# Replacements in a minibinder against a Nif11 domain-containing protein

Target, a Nif11 domain-containing protein from Cyanophyceae (possibly a single domain of it): MLSKSVRAFNDRVAASVELQTKLRAVTSPIDFLALAKSEGLDLSGEDFQMMVQEAYQQWLERLDPKMREFFSRVRSTKELDDRLKVCQSSTDAIALARECGVELSEDDLQQAAMVAEAIPGFSFEKLWFRRLGSID

Starting design, an 81-residue minibinder: MEEISEEDREKLLRYAARAYRYLEKRGEHGGLSLEEFKRRLLEKVEEVGGQTAAEVLLYVAEEFEGSPAFIARLFFRIVER

Modelled complex:
């Protein structure tokens, strides 16, 4: 269940191409909060947590079945999740997937990155893929 | 603007100390002392939203606790601005 503040923020984002553009430039959660505040939206810490969780679920649901299963499994296992988060290149991610019995290509990762970029708002998936060099 | 609770302030400073040690070992701390690093971090957090910004930053630090490089570089980015 999304809070009233999160719903208002989502409605504002859906109605404003300018806000969507500013959100694409956000690279930290502190910058995100500052942007929301400048739009007159007081997001709580719980609101932020709800937003990042919803962004993850929307992203996951839009992935093809192979990628969805891989990320879902990795994120549900503490050790694998920690290893995913330390990846610094697509090569690291492909190697991790291979250890999990999943063959990923550079194209698979690029497609997953484009899905993340198509979802408006802040997400850790966008930052993760940008760090890998899959998107800018 | 809400002031940061004593508990959350203490947690932030512990994460800041870990981040600083990571950066210092690599020469990536911008010449800052530990005390300057902590002060700038808290100053920026208070500037943005106080308690709310602290809660968000702590959530991120806890979520990425397994990636010291990510947390350290995120905190440095906040501090150097």

The site included a nonpolar surface formed by target Pro29, Ile30, Leu33, Phe48 and Phe124, with charged residues such as Asp31, Arg75, Asp81 and Lys85 nearby. Helix 3 of the starting binder made most of the contacts, while helices 2 and 4 met the stretch around target Ile30. All complexes described here were modeled, and the binding outcomes were predicted from them rather than measured. A script chose the replacements, and each variant was built on, and compared with, the best design so far.

## Helix 4

In the model, F70Y left the binder about as sticky toward the target as before. Binder Phe70, in helix 4, only grazed target Arg131, whereas tyrosine rested against it. Elsewhere, the backbone hydrogen bond from binder Val48 to target Lys37 disappeared, as did the salt bridge from binder Glu63 to target Arg75 and the contact of binder Val60 with target Phe48. The gain and losses may have offset one another, and the replacement was not kept.

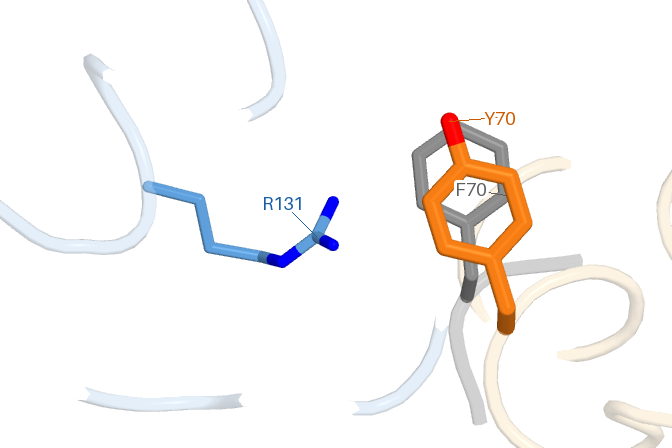
Close-up of F70Y, with the old side chain in gray, the new one in orange and target Arg131 in blue. Here and below, any dashes link polar atoms that lie close in one sampled model; the text counts only contacts that most of the models share.

The I78W variant's predicted affinity sank below that of the starting design, which was retained. Both isoleucine and tryptophan at this helix 4 position lay against target Ile30. The bonds to target Lys37 and Arg75 were lost again, but F70Y had lost them without a net penalty, so the contacts did not clearly explain the decline.

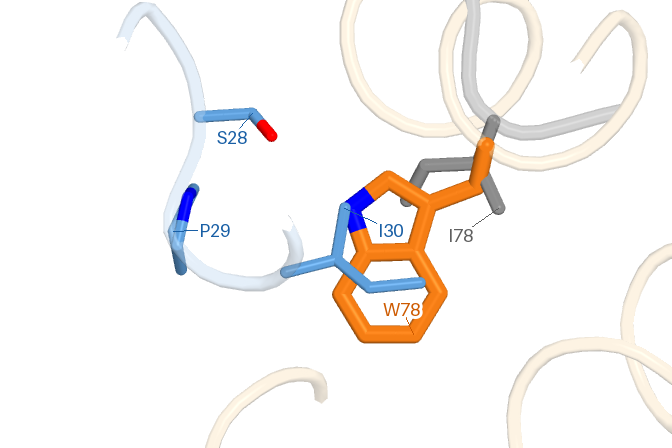
Close-up of I78W with target Ser28, Pro29 and Ile30.

## Helix 3, the following loop and helix 2

The V56A form of the binder was predicted to grip the target more tightly. Binder Val56, in helix 3, had touched target Leu33 and Phe48, and alanine kept only Phe48. However, binder Leu57 now reached target Pro29, binder Val60 reached target Phe122, and binder Phe70 reached target Leu127, although binder Leu74 left target Pro29. The smaller side chain plausibly let the helix settle and brought other nonpolar residues into contact. V56A was carried forward.

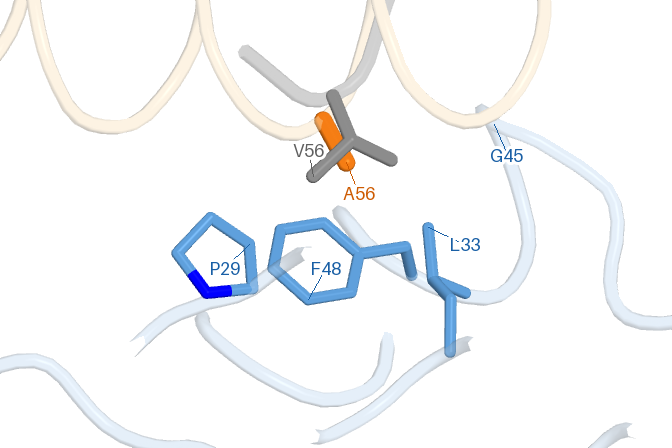
Close-up of V56A with target Pro29, Leu33, Gly45 and Phe48.

With S67N, computed binding stayed about where it was. Binder Ser67, in the loop after helix 3, had formed a hydrogen bond to the backbone of target Lys85, while asparagine only brushed target Lys85, Val86 and Cys87. That bond apparently contributed little on balance, and serine was retained.

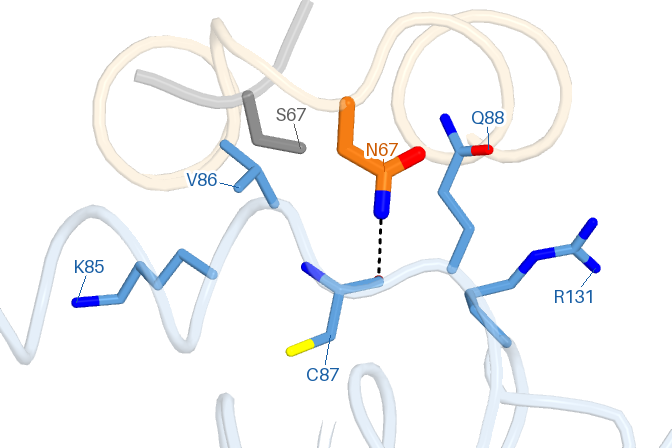
Close-up of S67N with target Lys85, Val86, Cys87, Gln88 and Arg131.

The predicted outcome of V48M was weaker binding to the target. Binder Val48, in helix 2, had nestled against target Ile30, Leu33 and Ala34, with its backbone hydrogen-bonded to target Lys37. Methionine lost the Leu33 contact and that bond, although binder Val45 gained a contact with target Ile30. A long, flexible side chain seemed to suit this patch less well than compact, branched valine, and it was not adopted.

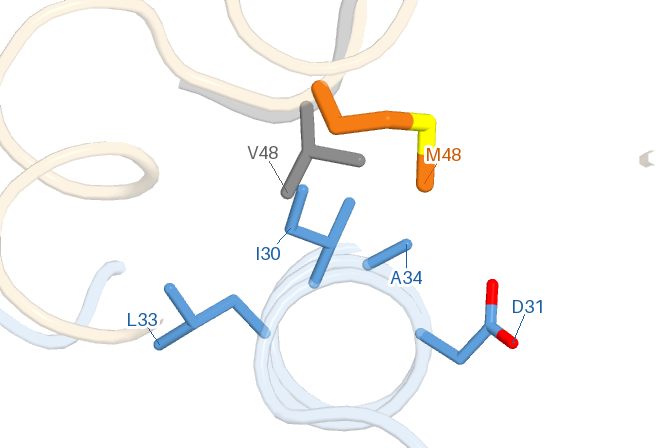
Close-up of V48M with target Ile30, Asp31, Leu33 and Ala34.

The expected effect of E55T, V60L and S67Y together was much weaker binding. In helix 3, binder Val60 had contacted target Pro29, Phe48, Phe122 and Phe124, but leucine held only Pro29 and Phe124. The salt bridge from binder Glu63 to target Lys85 also broke. There were gains as well: binder Thr55 met target Gly45, and binder Tyr67 spread across target Lys85, Cys87, Gln88, Trp128 and Arg131, hydrogen-bonding to Trp128 and the Cys87 backbone. A poorer fit along helix 3 may have outweighed the new loop contacts, but no replacement was isolated and none was kept.

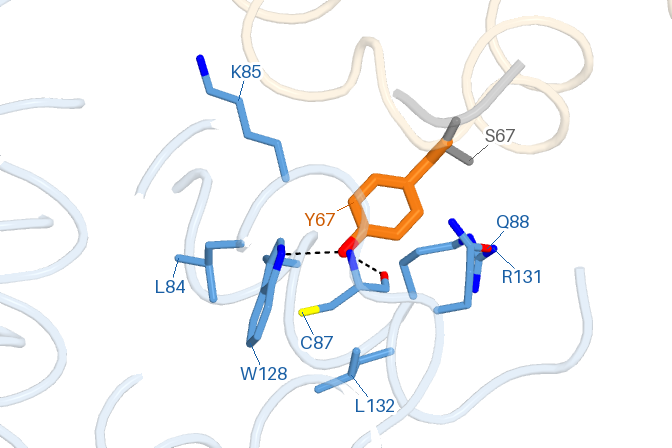
Close-up of S67Y, with the old binder laid onto the new pose, among target residues including Lys85, Cys87, Gln88, Trp128 and Arg131.

In the model, T52A rendered the binder stickier toward the target. Threonine and alanine at this helix 3 position both sat against target Ser44, so the contacts did not account for the gain. Alanine favors helical structure more than threonine does, which may have helped. T52A joined V56A in the best design so far.

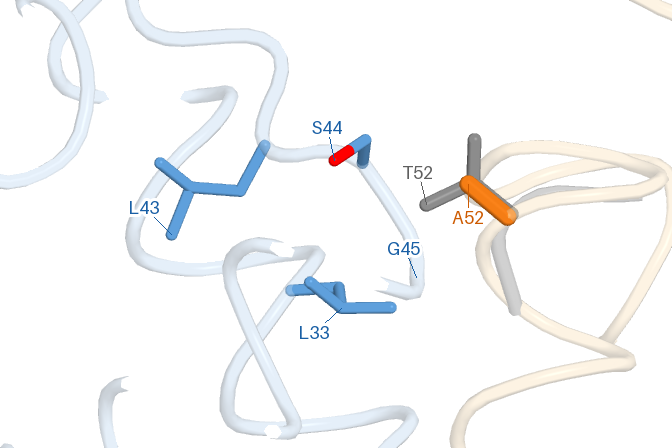
Close-up of T52A with target Leu33, Leu43, Ser44 and Gly45.

The V48Q variant's computed affinity fell below that of the best design so far. Glutamine kept valine's contact with target Ile30 but lost target Leu33, Ala34 and the backbone hydrogen bond to Lys37. As with methionine, a longer side chain appeared to fit poorly, and this one also brought a polar amide to a nonpolar patch. Valine stayed.

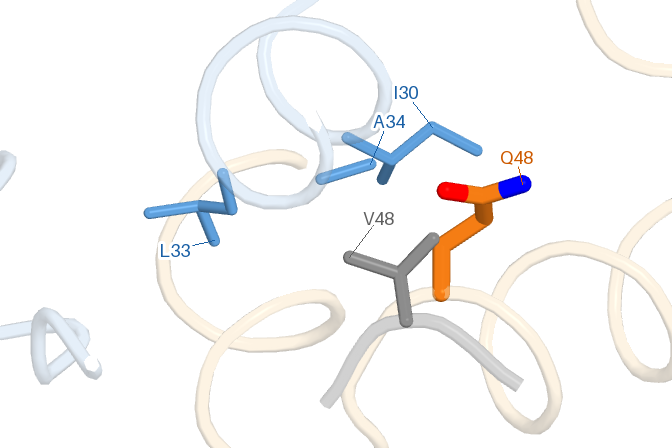
Close-up of V48Q with target Ile30, Leu33 and Ala34.

## The nonpolar surface and its charged borders

The form carrying K44Y, V60S and F70Y was predicted to grip the target far less tightly. In helix 2, binder Lys44 had scarcely reached target Ile30, whereas tyrosine lay against it and hydrogen-bonded to target Asp31. Binder Ser60, however, lost target Phe48 and Phe122, binder Tyr70 only skimmed target Leu127, and binder Leu57 shifted from target Pro29 to Ile30. Since F70Y alone had been roughly neutral, a small polar serine facing aromatic rings was a plausible cause, though its effect was not separated from that of K44Y. The variant was set aside.

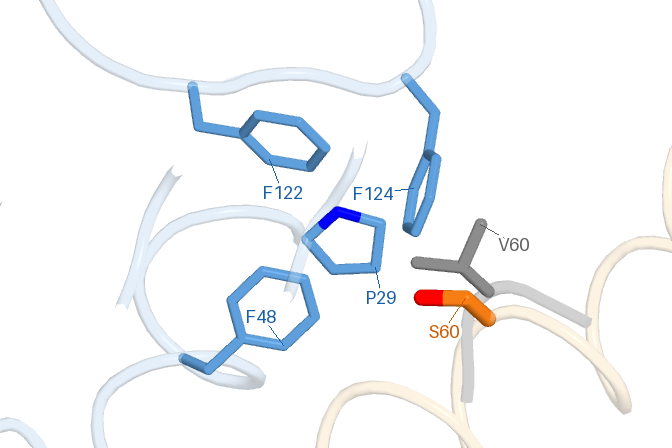
Close-up of V60S with target Pro29, Phe48, Phe122 and Phe124.

With A56P, L57R and F70E, predicted binding became far worse. Binder Ala56, Leu57 and Phe70 had contacted target Phe48, Pro29 and Leu127, respectively, but the variant could not be placed reliably on the target, so its contacts were unknown. Proline could have disrupted helix 3, and arginine and glutamate put charges where nonpolar contacts had been. None of these replacements was carried forward.

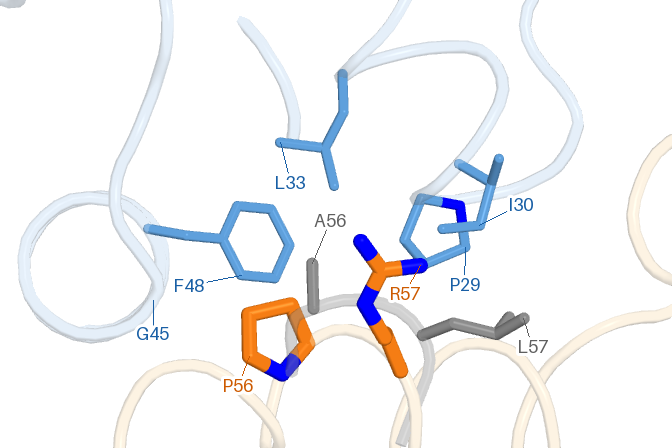
Close-up of A56P and L57R with target Pro29, Ile30, Leu33, Gly45 and Phe48.

The computed outcome of E63R was no real change in binding. Binder Glu63, in helix 3, had formed salt bridges with target Arg75 and Lys85 while lying near the like charge of target Asp81. Arginine reversed the arrangement, pairing with Asp81 while lying near Arg75 and Lys85. Both side chains rested against target Lys85 and Phe124. This mixed patch seemed to accept either charge, and glutamate was retained.

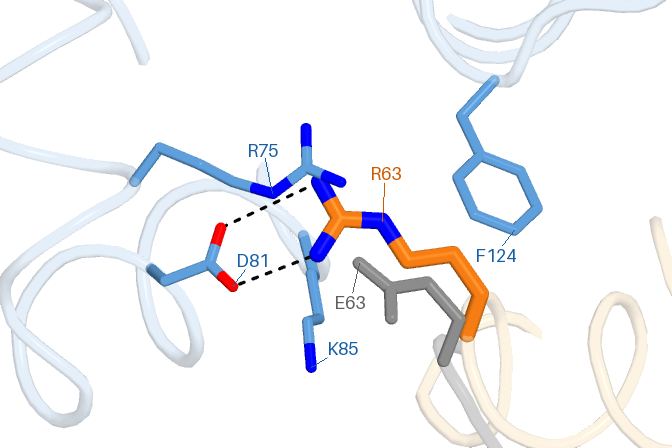
Close-up of E63R with target Arg75, Asp81, Lys85 and Phe124.

The expected effect of L57W was weaker binding. Binder Leu57, in helix 3, had touched target Pro29, and tryptophan extended this to target Ser28 and Ile30. Binder Glu63 and Phe70 also gained contacts, but binder Ile78 lost its hold on target Ile30. The bulky ring may have displaced a better-fitting neighbor, and it was not kept.

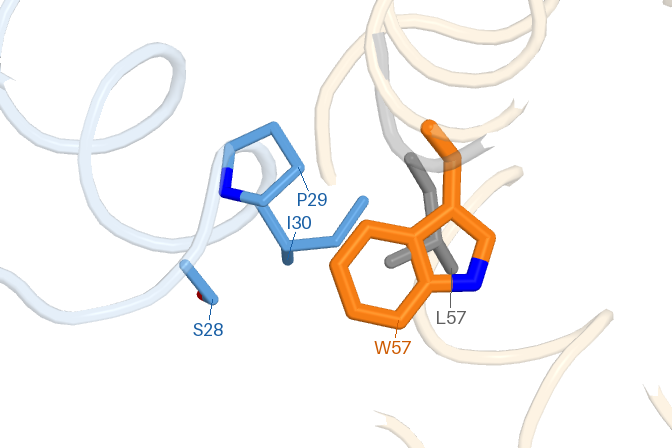
Close-up of L57W with target Ser28, Pro29 and Ile30.

In the model, V45M, A56E and L74F together made the binder far less sticky toward the target. Beforehand, binder Val45 in helix 2 had grazed target Ile30, binder Ala56 had met target Phe48, and binder Leu74 in helix 4 had met target Ser28. No dependable bound arrangement emerged for the variant, which was dropped. A larger, charged residue facing target Phe48 was a reasonable suspect, given the gain from V56A, but the other replacements could have contributed.

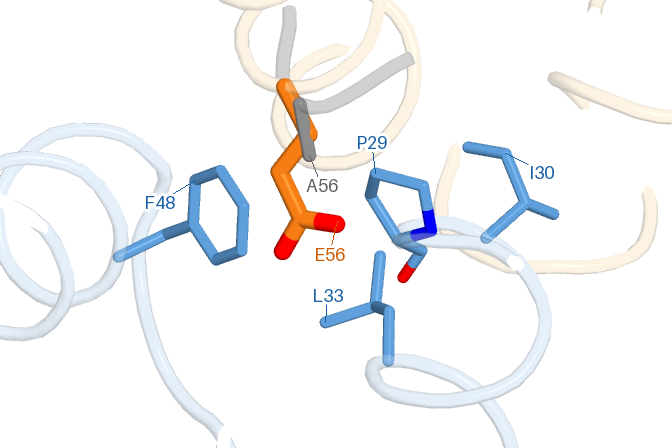
Close-up of A56E with target Pro29, Ile30, Leu33 and Phe48.

The E47A variant's predicted affinity stayed roughly level with that of the best design so far. Glutamate and alanine at this helix 2 position both made only glancing contact with target Lys37, suggesting that the charge did little there. Binder Phe64 gained a contact with target Trp128 without evident benefit, and the replacement was not adopted.

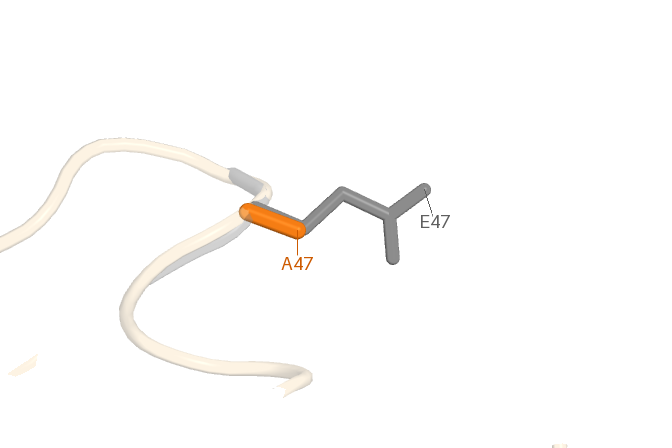
Close-up of E47A, with no target residue near enough to be drawn.

## Along helix 3 and into the loop

The form carrying E55F, Y59D and E63D, all in helix 3, was predicted to hold the target much less tightly. Binder Tyr59 had lain against target Phe48, Gln49, Val52 and Phe124 and hydrogen-bonded to target Gln53, whereas aspartate hardly reached Gln49 and Phe124. Binder Asp63 kept the salt bridge to target Lys85 but lost target Arg75 and Phe124, while binder Phe55 added target Gln49 to the existing Gly45 contact. Removal of the tyrosine ring probably mattered, although this variant could not establish that. It was not carried forward.

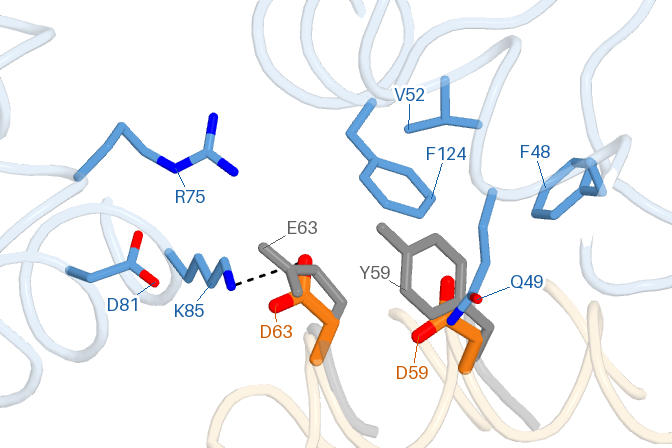
Close-up of E63D and Y59D with target Phe48, Gln49, Val52, Arg75, Asp81, Lys85 and Phe124.

With F64Y, S67N and E80F, computed binding improved. Binder Tyr64, in helix 3, kept phenylalanine's contacts with target Lys85 and Phe124. Binder Ser67 had by this stage been hydrogen-bonded to target Arg131, and asparagine bonded instead to the backbone of target Lys85. Binder Glu63 also gained a backbone hydrogen bond with that lysine. Binder position 80, in helix 4, had no consistent target contact before or after. Better hydrogen bonding around target Lys85 may have helped, but S67N alone had earlier been about neutral, and no single replacement could be credited. All three were carried forward.

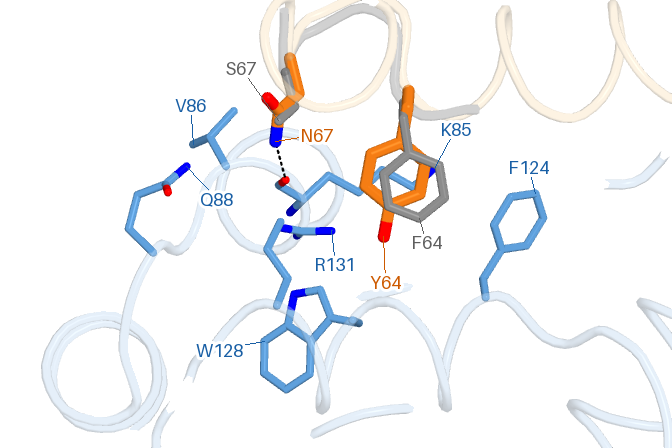
Close-up of F64Y and S67N with target Lys85, Val86, Gln88, Phe124, Trp128 and Arg131.

The predicted outcome of Y59E was a large loss of binding. Glutamate kept tyrosine's contacts with target Phe48 and Gln49 but lost target Val52 and Phe124, and binder Arg77 lost its hydrogen bond to the backbone of target Thr27. New contacts from binder Glu47 and Glu55 did not compensate. In line with the variant containing Y59D, this suggested that an acidic side chain could not stand in for an aromatic ring on this largely nonpolar surface. Tyrosine was retained.

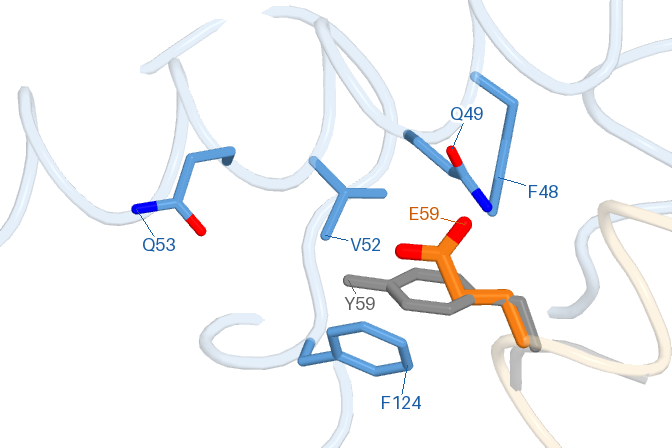
Close-up of Y59E with target Phe48, Gln49, Val52, Gln53 and Phe124.

The expected effect of A53Y was far weaker binding. Binder Ala53, in helix 3, had only brushed target Ile30 and Leu33, and tyrosine pressed against both. At the same time, binder Val48, Leu57 and Leu74 lost their contacts with target Leu33, Pro29 and Ser28, respectively. The large ring probably acted as a wedge between the surfaces, and it was not kept.

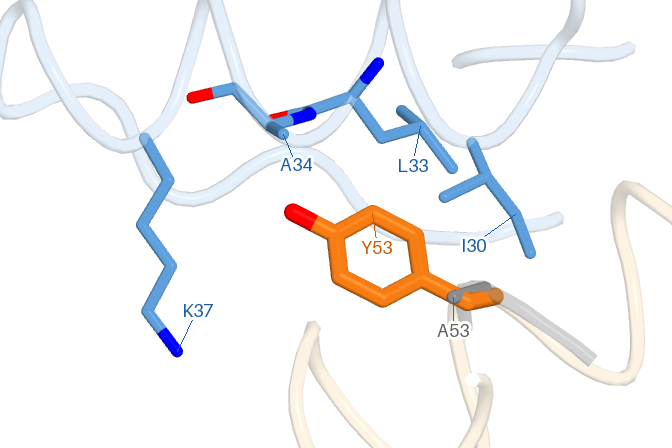
Close-up of A53Y with target Ile30, Leu33, Ala34 and Lys37.

## The whole interface

The best design overall carried T52A, V56A, F64Y, S67N and E80F. It was predicted to bind far better than the starting design, and its interface was modeled with confidence.

Final design: MEEISEEDREKLLRYAARAYRYLEKRGEHGGLSLEEFKRRLLEKVEEVGGQAAAEALLYVAEEYEGNPAFIARLFFRIVFR

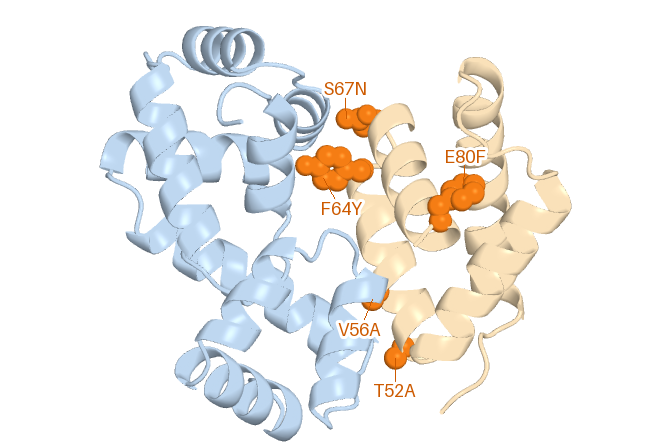
The whole final complex, with the target in pale blue, the binder in pale orange and the side chains that differ from the start as orange spheres.

The predictions favored a binder whose helix 3 fitted closely against the target's nonpolar surface. This meant alanine at binder positions 52, 53 and 56, leucine at 57 against target Pro29, and tyrosine at 59 across target Phe48, Val52 and Phe124. Compact valine was preferred at binder position 48, beside target Ile30, Leu33 and Ala34. Valine also appeared to suit binder position 60, among the target's phenylalanines, although it was only replaced in combination. Near target Lys85, binder position 63 accepted glutamate or arginine, and binder Tyr64 and Asn67 were favored as a set with Phe80.

The predictions disfavored bulky rings at binder positions 53, 57 and 78, longer side chains at 48 and an acidic residue at 59, as well as combinations that placed proline or charge at 56 and 57. Extra contacts from a large side chain tended not to pay when they cost the surrounding binder residues their own fit against the target.